Engineer: The chemical problem here is a mixed surface. A nanobody has to cover the greasy ring of Phe112 and the flat face of Trp85, satisfy exposed backbone around Ser111, and deal with the positive charges of Lys91 and Arg32, all in one patch. The target is the PD(D/E)XK endonuclease domain-containing protein from Chloroflexota.

Target sequence: MGNTPNTDILCSNIEGTRFVHVQVKTFVPGGRTCSVGMKSEKNFGENFFWVLGGIPEPESKSDFVYYVIPSSVMAKEISKAHQAWLESPGKKGQEHNDSMIRIVTLPPHTSFTGWDVSEYQNRWDLIEQKLKE

Starting nanobody: QVQLVESGGGSVQAGGSLRLSCAASGYTFSDYDYAWFRQAPGKGDERVAVIYTGSGKTNYADSVKGRFTISQDNAKNTVYLQMNSLKPEDTALYYCASTHPDDPAGVVDNWGQGTQVTVSS

In silico complex, binder last:
Amino acid sequence: MGNTPNTDILCSNIEGTRFVHVQVKTFVPGGRTCSVGMKSEKNFGENFFWVLGGIPEPESKSDFVYYVIPSSVMAKEISKAHQAWLESPGKKGQEHNDSMIRIVTLPPHTSFTGWDVSEYQNRWDLIEQKLKE
Amino acid sequence: QVQLVESGGGSVQAGGSLRLSCAASGYTFSDYDYAWFRQAPGKGDERVAVIYTGSGKTNYADSVKGRFTISQDNAKNTVYLQMNSLKPEDTALYYCASTHPDDPAGVVDNWGQGTQVTVSS
């Protein structure tokens, strides 16, 4: 697994009066997780969205998969998941060490500590709505 | 090899109680953490309760807190879910699941087959 590029996209309405910032992370469809990094714990406001894009291998018959997640939701749920990890005991009852790793568990896979992002599949309407407000 | 087998599901009237069991075989029981998940019709999986076997610490979904209790019996390699004050919305297929305690994503590595719980009004 190679790292995916960290991509910032600025979207605007036609009039140039409304803007949405998009942070893109990619994964291979069928994978268990998508790395989102420590930045994901910060709420960047109502006009910032994460797009997790599942990019199939060139010869694959898999479809592209997209999750559109508001920054506030990502920040809340990633912080909860990471805190749950830190507070969960290790194999011998020890506390886990802090790390820079922040992870989204991808459907159809399920997590003890994460949340289910299925409701954010193809939620481009969330971005479109902000561009119209 | 490794296997999780649920039992104890059934039908009960609202306000009643059930106890689910999840027997783990092929595991070193304390090397894994366990959880109960449920799937109601038309809904995704909901994490109901987690037990961290090394410490005995537990966590619960807000929807069941105060009504359900997860516990373990290390001698029997079994995890239990005591369900009290059952409501019709608790109707679901209940699954036992395991994960490795050092997995920072906590991704489920094994599921049981599920046991049906039906709560009638």

How does the starting nanobody meet that surface?

Analyst: Every structure and every binding effect discussed here is computed; plausible as they look, none has been measured. In the starting model, CDR3 does much of the work. Ala97 and Thr99 lie against the target's Phe112, Pro104 against Trp85, and Ala105 against Ile103. In CDR1, Asp31 forms a salt bridge with Lys91. In CDR2, Tyr52 touches Ser88 and Pro89. From the framework, the Arg47 side chain hydrogen-bonds to the backbone of Ser111 and Phe112.

Engineer: Take H100D first. His100 sits in CDR3 and has no steady contact with the target. What does an acidic side chain do there?

Analyst: The mutant far outperforms the parent sequence in silico, and it becomes the new parent. Asp100 forms a salt bridge with the target's Lys91, while the one from Asp31 is lost. Nearby, the Asp102 side chain gains a hydrogen bond to the Lys91 backbone. The likely reason is simple charge pairing: an acid now faces a base.

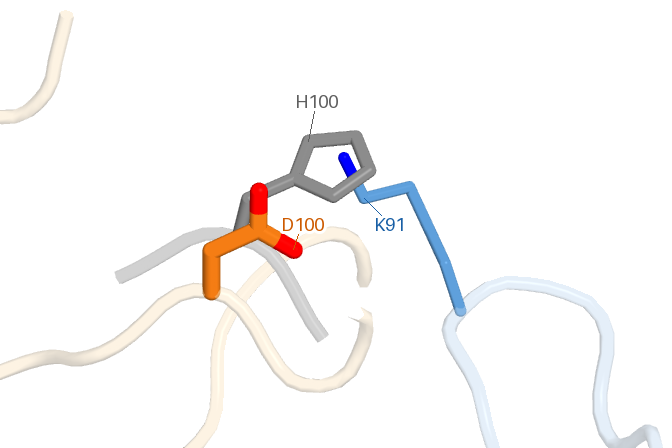
Close-up of H100D, with the old side chain in gray, the new one in orange and the target's Lys91 in blue. The close-ups each come from a single predicted structure, whose polar contacts are dashed; the text goes by what most predictions agree on, which may be fewer bonds.

Engineer: Next is G54N in CDR2. Gly54 makes only slight contact with the target's Pro89, and asparagine brings a polar side chain.

Analyst: It ranks about level with the parent sequence, which stays as it is. The Asn54 side chain does reach the target, hydrogen-bonding to the backbone of Gly90 and Lys91. The contacts don't explain why these added bonds bring no predicted gain.

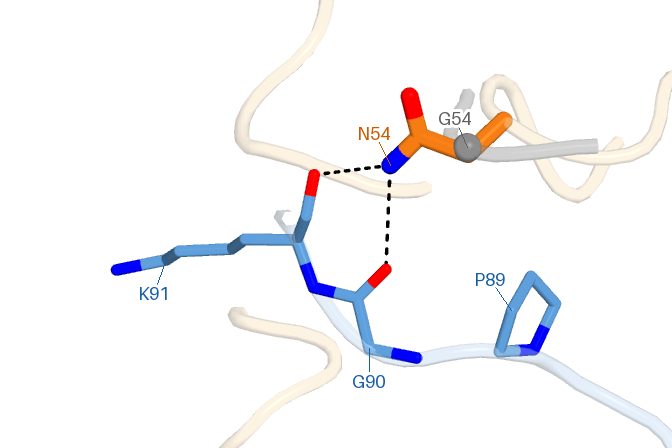
Close-up of G54N beside the target's Pro89, Gly90 and Lys91.

Engineer: What about A35L? Ala35, in CDR1, rests against Phe112, and leucine is a larger nonpolar residue.

Analyst: This mutant is far inferior by the score, so the parent sequence is kept. The model no longer places the nanobody reliably, which leaves no new contacts to read. Leucine's extra bulk may be too much for the space beside Phe112.

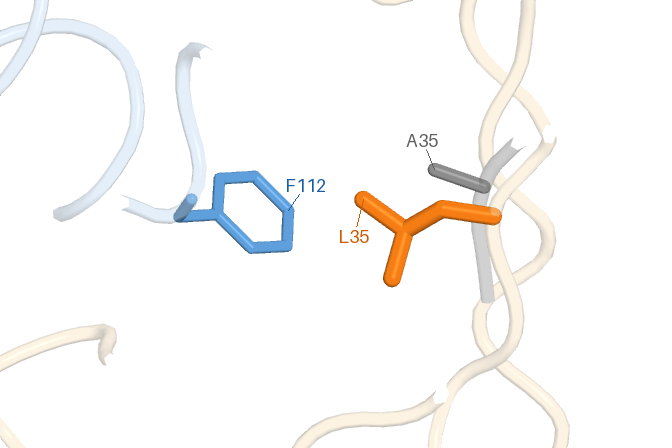
Close-up of A35L at the target's Phe112.

Engineer: Now a pair in CDR3, T99A/P101T. Thr99 lies against Phe112. Pro101 touches Gly90 and Lys91, and its backbone hydrogen-bonds to His96.

Analyst: The double mutant ranks worse, and the parent sequence stands. Ala99 still meets Phe112, and Thr101 keeps the backbone bond to His96 but loses Gly90 and Lys91. In CDR2, Ser55 loses Pro89 and Tyr52 shifts from Ser88 to Ala84, while Lys57 gains a salt bridge with the target's Glu87. With both mutations made together, neither can be blamed alone.

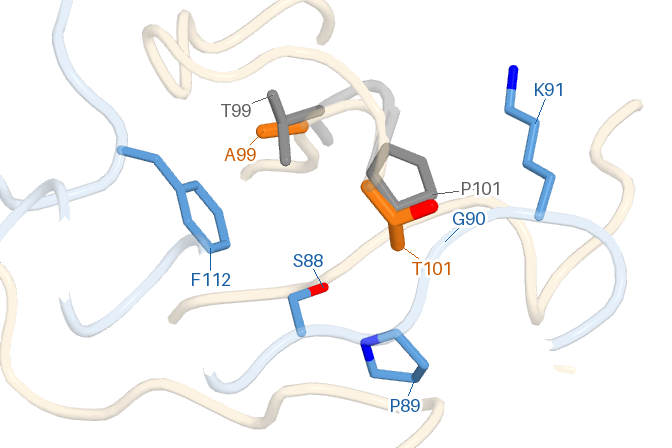
Close-up of T99A/P101T, with the target's Ser88, Pro89, Gly90, Lys91 and Phe112.

Engineer: Consider Y52F/A105G. The first removes the hydroxyl of Tyr52, which touches Ser88 from CDR2. The second trims Ala105, which touches Ile103 from CDR3.

Analyst: It is expected to reduce affinity greatly, and the parent sequence remains. The predicted complex loses its dependable arrangement, so neither new residue has contacts worth interpreting. Whether the hydroxyl or the methyl group matters more is left open.

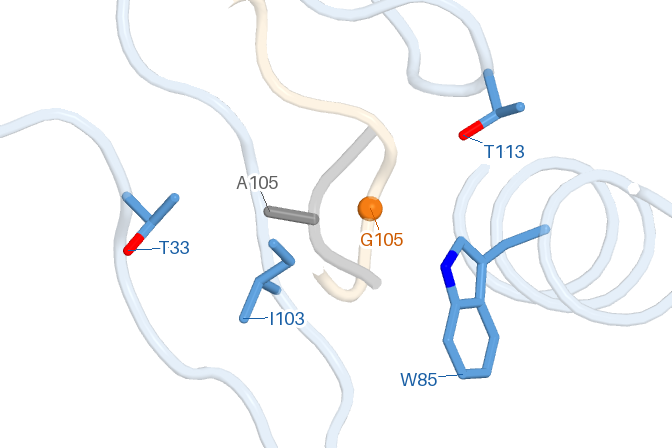
Close-up of A105G, with the target's Thr33, Trp85, Ile103 and Thr113.

Engineer: P101S tests position 101 alone, putting a small polar side chain where proline meets Gly90 and Lys91.

Analyst: The mutant underperforms in silico, and the parent sequence is retained. Ser101 keeps the backbone bond to His96 but gives up the contact with Gly90 and Lys91. Yet Asp102 gains a hydrogen bond to His96, and Lys57 gains a salt bridge with Glu87. With losses and gains side by side, the contacts don't settle the cause.

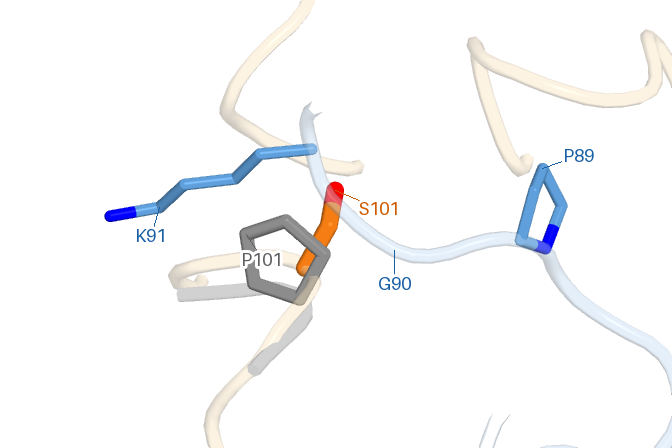
Close-up of P101S near the target's Pro89, Gly90 and Lys91.

Engineer: Here is a triple, G54N/A105G/G106R. It brings asparagine back to CDR2, removes the side chain of Ala105, and gives Gly106, which pairs with Phe112 backbone to backbone, a long basic one.

Analyst: The triple mutant is superior by the score and becomes the parent sequence. Asn54 now touches Pro89 and its side chain hydrogen-bonds to the Gly90 backbone. Gly105 trades its contact with Ile103 for a backbone bond to the target's Thr105. Arg106 keeps the backbone pairing with Phe112. The gain belongs to the set, since nothing here separates the three.

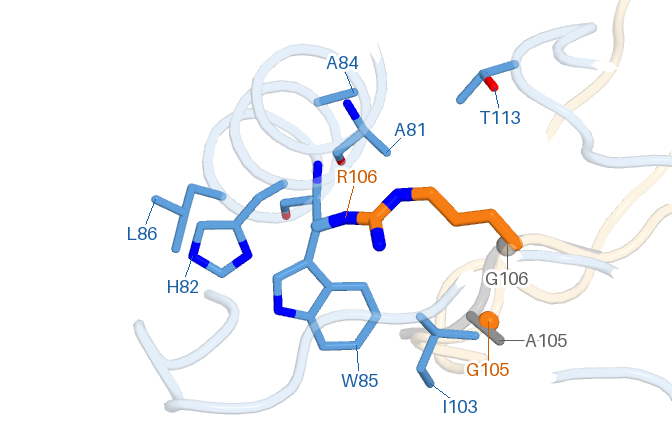
Close-up of A105G and G106R, with the target's Ala81, His82, Ala84, Trp85, Leu86, Ile103 and Thr113.

Engineer: Y52K returns to CDR2, swapping the aromatic ring near Ser88 for a flexible, positively charged chain.

Analyst: It ranks far worse, and the parent sequence holds. Lys52 still touches Ser88, and Asp103 even gains a salt bridge with the target's Arg32. The only listed loss is Ser55's contact with Pro89, which seems too small to account for such a drop.

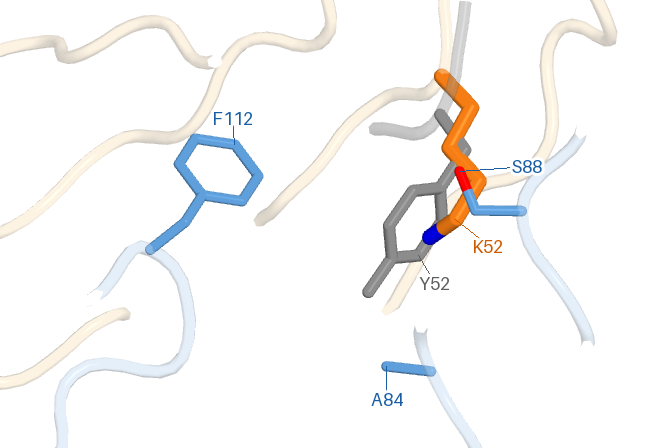
Close-up of Y52K, with the target's Ala84, Ser88 and Phe112.

Engineer: Now G105R/V108I, both in CDR3. Gly105 holds the target's Thr105 through its backbone. Val108 touches Thr110 and Phe112 and shares a backbone pairing with Thr110.

Analyst: This pair is expected to enhance affinity, and it is carried forward as the parent sequence. Arg105 rests against Ile103. Ile108 touches Thr110, Ser111 and Phe112, and its backbone bonds to Arg32 instead of Thr110. In the framework, the binder's Asp45 gains a hydrogen bond to Thr110. Isoleucine's larger nonpolar surface may help, but the two mutations are not separated.

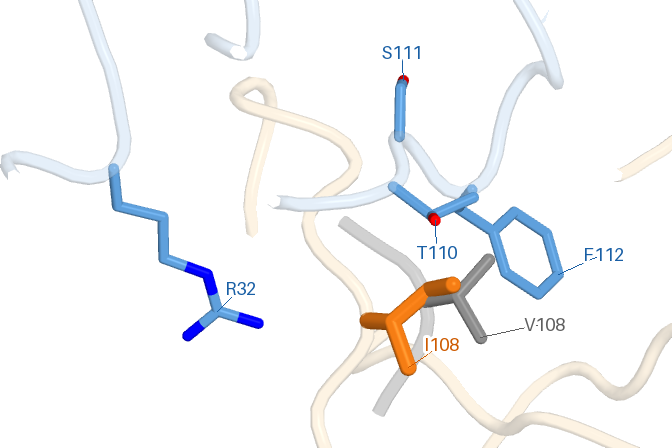
Close-up of V108I against the target's Arg32, Thr110, Ser111 and Phe112.

Engineer: N54G/D100H/R106G puts the starting residues back at three positions. In the parent sequence, Asn54 holds Pro89, Gly90 and Lys91, Asp100 pairs with Lys91, and Arg106 lies along Trp85, Phe112 and Thr113.

Analyst: The mutant is far inferior by the score, so the parent sequence is unchanged. No trustworthy binding arrangement comes out of the model. Losing the acid opposite Lys91 probably hurts, but the share of each reversal is unknown.

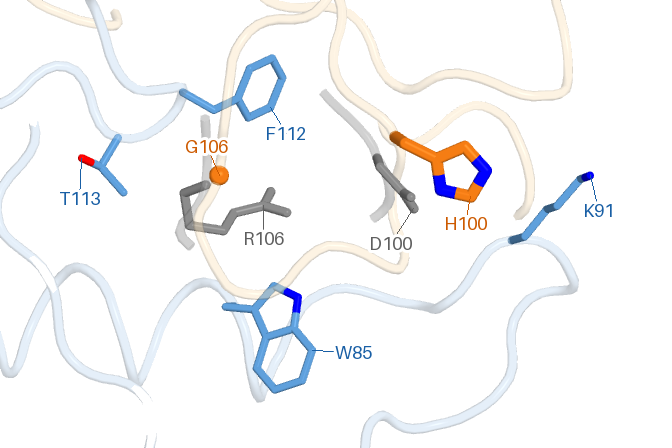
Close-up of D100H and R106G, with the target's Trp85, Lys91, Phe112 and Thr113.

Engineer: What of Y34L/I108Y? Tyr34, in CDR1, just grazes Phe112, while Ile108 sits on Thr110, Ser111 and Phe112.

Analyst: In silico it underperforms by a wide margin, and the parent sequence carries on. The nanobody's placement becomes uncertain, so the contacts of Leu34 and Tyr108 can't be judged. Tyrosine may be too bulky or too polar for the place isoleucine fills, though Y34L could share the blame.

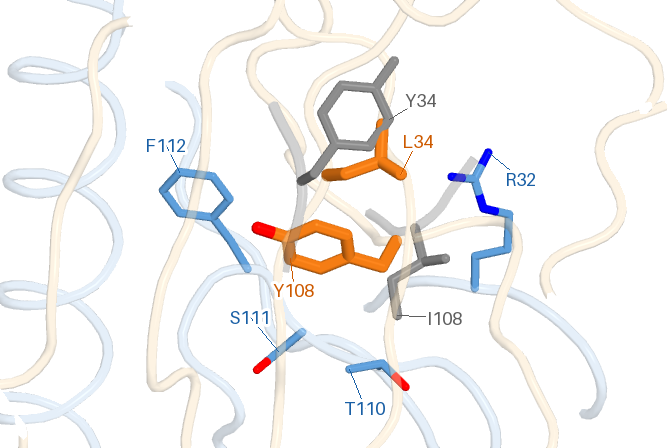
Close-up of Y34L and I108Y, with the target's Arg32, Thr110, Ser111 and Phe112.

Engineer: D102M/P104L makes CDR3 greasier. The Asp102 side chain hydrogen-bonds to the Lys91 backbone and to Gln94, and Pro104 touches Trp85, Ser99 and Ile101.

Analyst: Its predicted affinity falls sharply, and the parent sequence is kept. Again the model finds no stable answer for how the two proteins meet. Methionine can't replace the charge or the hydrogen bonds of Asp102, which may be part of the reason, but the P104L effect is mixed in.

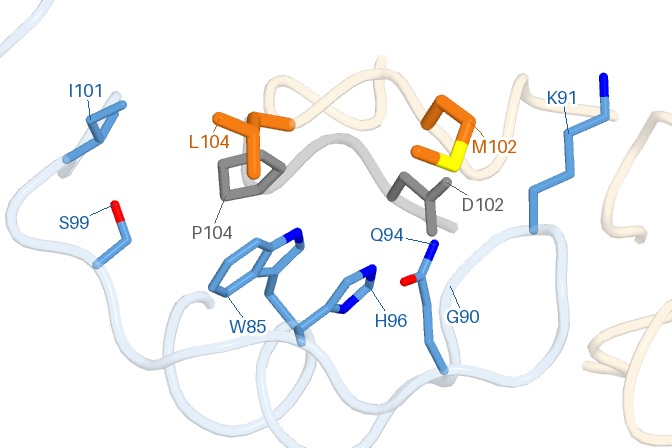
Close-up of D102M/P104L, with the target's Trp85, Gly90, Lys91, Gln94, His96, Ser99 and Ile101.

Engineer: I108A cuts the side chain at position 108 down to a methyl group and changes nothing else.

Analyst: This mutant ranks far worse, and the parent sequence survives. Ala108 keeps its backbone bond to Arg32 and pairs with the Thr110 backbone, but it no longer reaches Ser111 or Phe112. The binder's Asp45 loses its bond to Thr110 and now sits near the like-charged Asp116 of the target. Lost nonpolar surface is the likely cause.

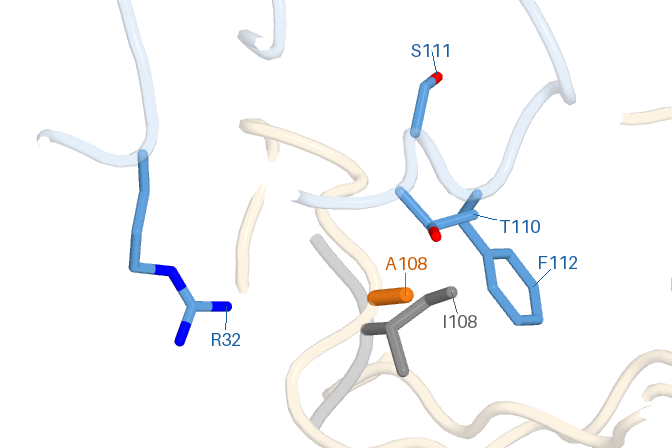
Close-up of I108A, with the target's Arg32, Thr110, Ser111 and Phe112.

Engineer: D31Y/Y34R changes CDR1 twice. Asp31 touches Lys91, and Tyr34 has its slight contact with Phe112.

Analyst: There is no real difference in rank, so the parent sequence stays. Tyr31 still touches Lys91, and Arg34 meets Phe112 as lightly as tyrosine did. The neighboring Tyr32 gains a hydrogen bond to Lys91. With Asp100 already pairing with Lys91, the acid at position 31 may be dispensable.

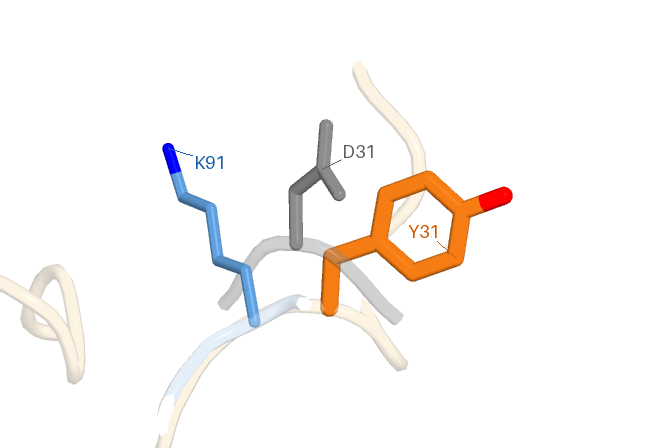
Close-up of D31Y beside the target's Lys91.

Engineer: D102W/P104L puts a large aromatic residue at position 102, again with leucine at 104.

Analyst: It proves far inferior by the score, and the parent sequence is untouched. As with the methionine version, the model can't settle on a pose. Tryptophan also lacks the negative charge of Asp102, but P104L is present both times, so the doubt remains.

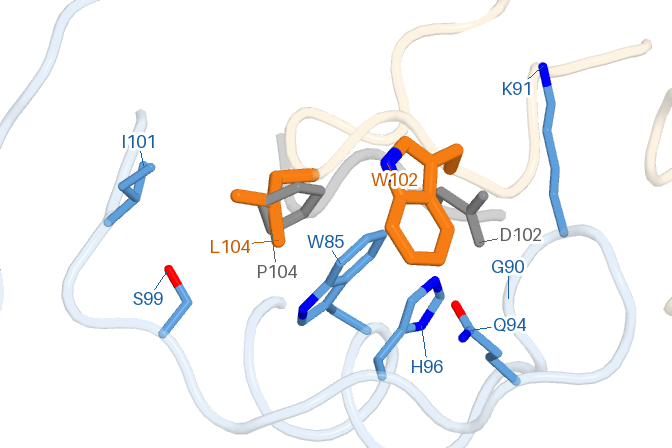
Close-up of D102W/P104L, with the target's Trp85, Gly90, Lys91, Gln94, His96, Ser99 and Ile101.

Engineer: P101T now stands alone in the current parent sequence, where the Pro101 backbone bonds to both Trp85 and His96 and the ring touches Gly90 and Lys91.

Analyst: The mutant outperforms the parent sequence in silico and takes its place. Thr101 keeps both backbone bonds but drops Gly90 and Lys91, while Asp102 gains a hydrogen bond to His96. The same mutation ranked worse beside T99A in an earlier parent. The contacts don't explain the reversal; either T99A or the changed surroundings could be responsible.

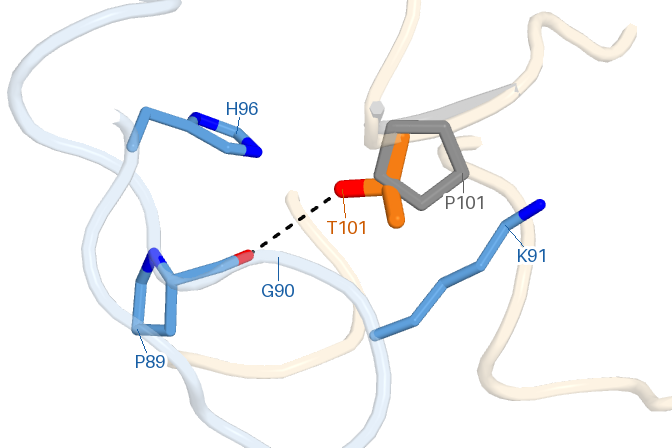
Close-up of P101T, with the target's Pro89, Gly90, Lys91 and His96.

Engineer: R106G removes the long side chain that touches Trp85 and Thr113, leaving the rest of the parent sequence alone.

Analyst: It ranks worse, and the parent sequence keeps its place. Gly106 still pairs with the Phe112 backbone, but the contacts with Trp85 and Thr113 vanish. Since only this residue changes, the Arg106 side chain itself appears to help, probably through the surface it covers.

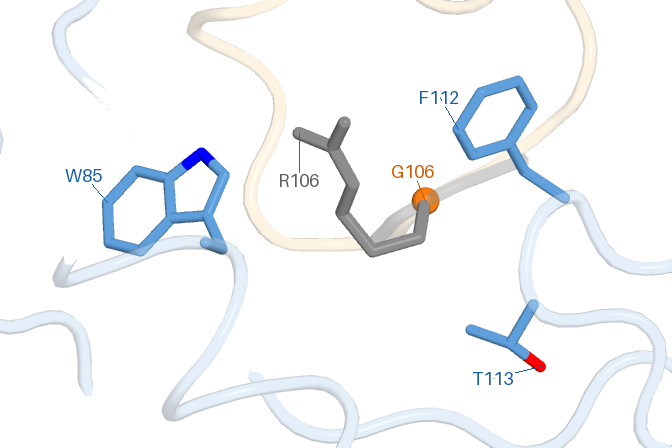
Close-up of R106G, with the target's Trp85, Phe112 and Thr113.

Engineer: Which design is best overall, then?

Analyst: The parent sequence that carries P101T. It differs from the start by G54N, H100D, P101T, A105R, G106R and V108I, and it is predicted to bind far better than the start.

Final design: QVQLVESGGGSVQAGGSLRLSCAASGYTFSDYDYAWFRQAPGKGDERVAVIYTNSGKTNYADSVKGRFTISQDNAKNTVYLQMNSLKPEDTALYYCASTDTDDPRRVIDNWGQGTQVTVSS

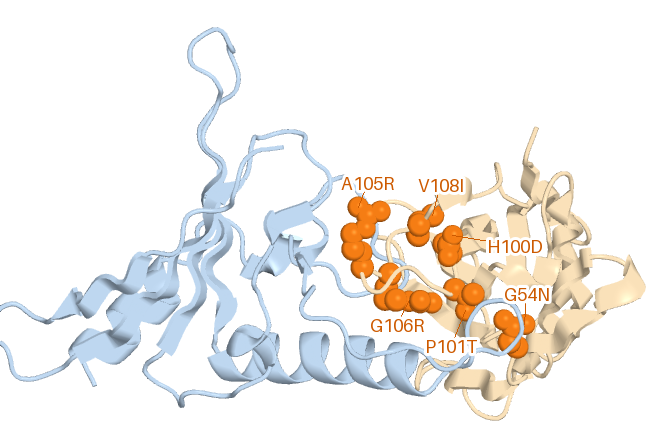
The whole final complex, with the target in pale blue, the binder in pale orange and the side chains that differ from the start as orange spheres.

Engineer: What does this target want from a binder?

Analyst: The predictions favor an acid at position 100 facing Lys91; that is the clearest single gain. They also favor a mid-sized, branched nonpolar residue at 108 over Thr110, Ser111 and Phe112, since alanine alone costs a great deal and tyrosine fails in company with Y34L. Arginine at 106 earns its place over glycine beside Trp85 and Thr113.

Position 35 should stay small, because leucine fails there. Tyr52 is best left alone: lysine ranks far worse, and phenylalanine does too, though only alongside A105G. Keeping Asp102 and Pro104 is prudent, although they were only ever changed together.

Other positions are less certain. Asn54 is neutral alone and otherwise appears only in combinations. Arg105 arrives together with Ile108, so its own value is unknown. Threonine at 101 helps only in the later parent, and serine ranks worse in an earlier one. CDR1 tolerates D31Y/Y34R without gain. Above all, the predictions warn against bulk beside Phe112 at position 35 and against giving up the acid that faces Lys91.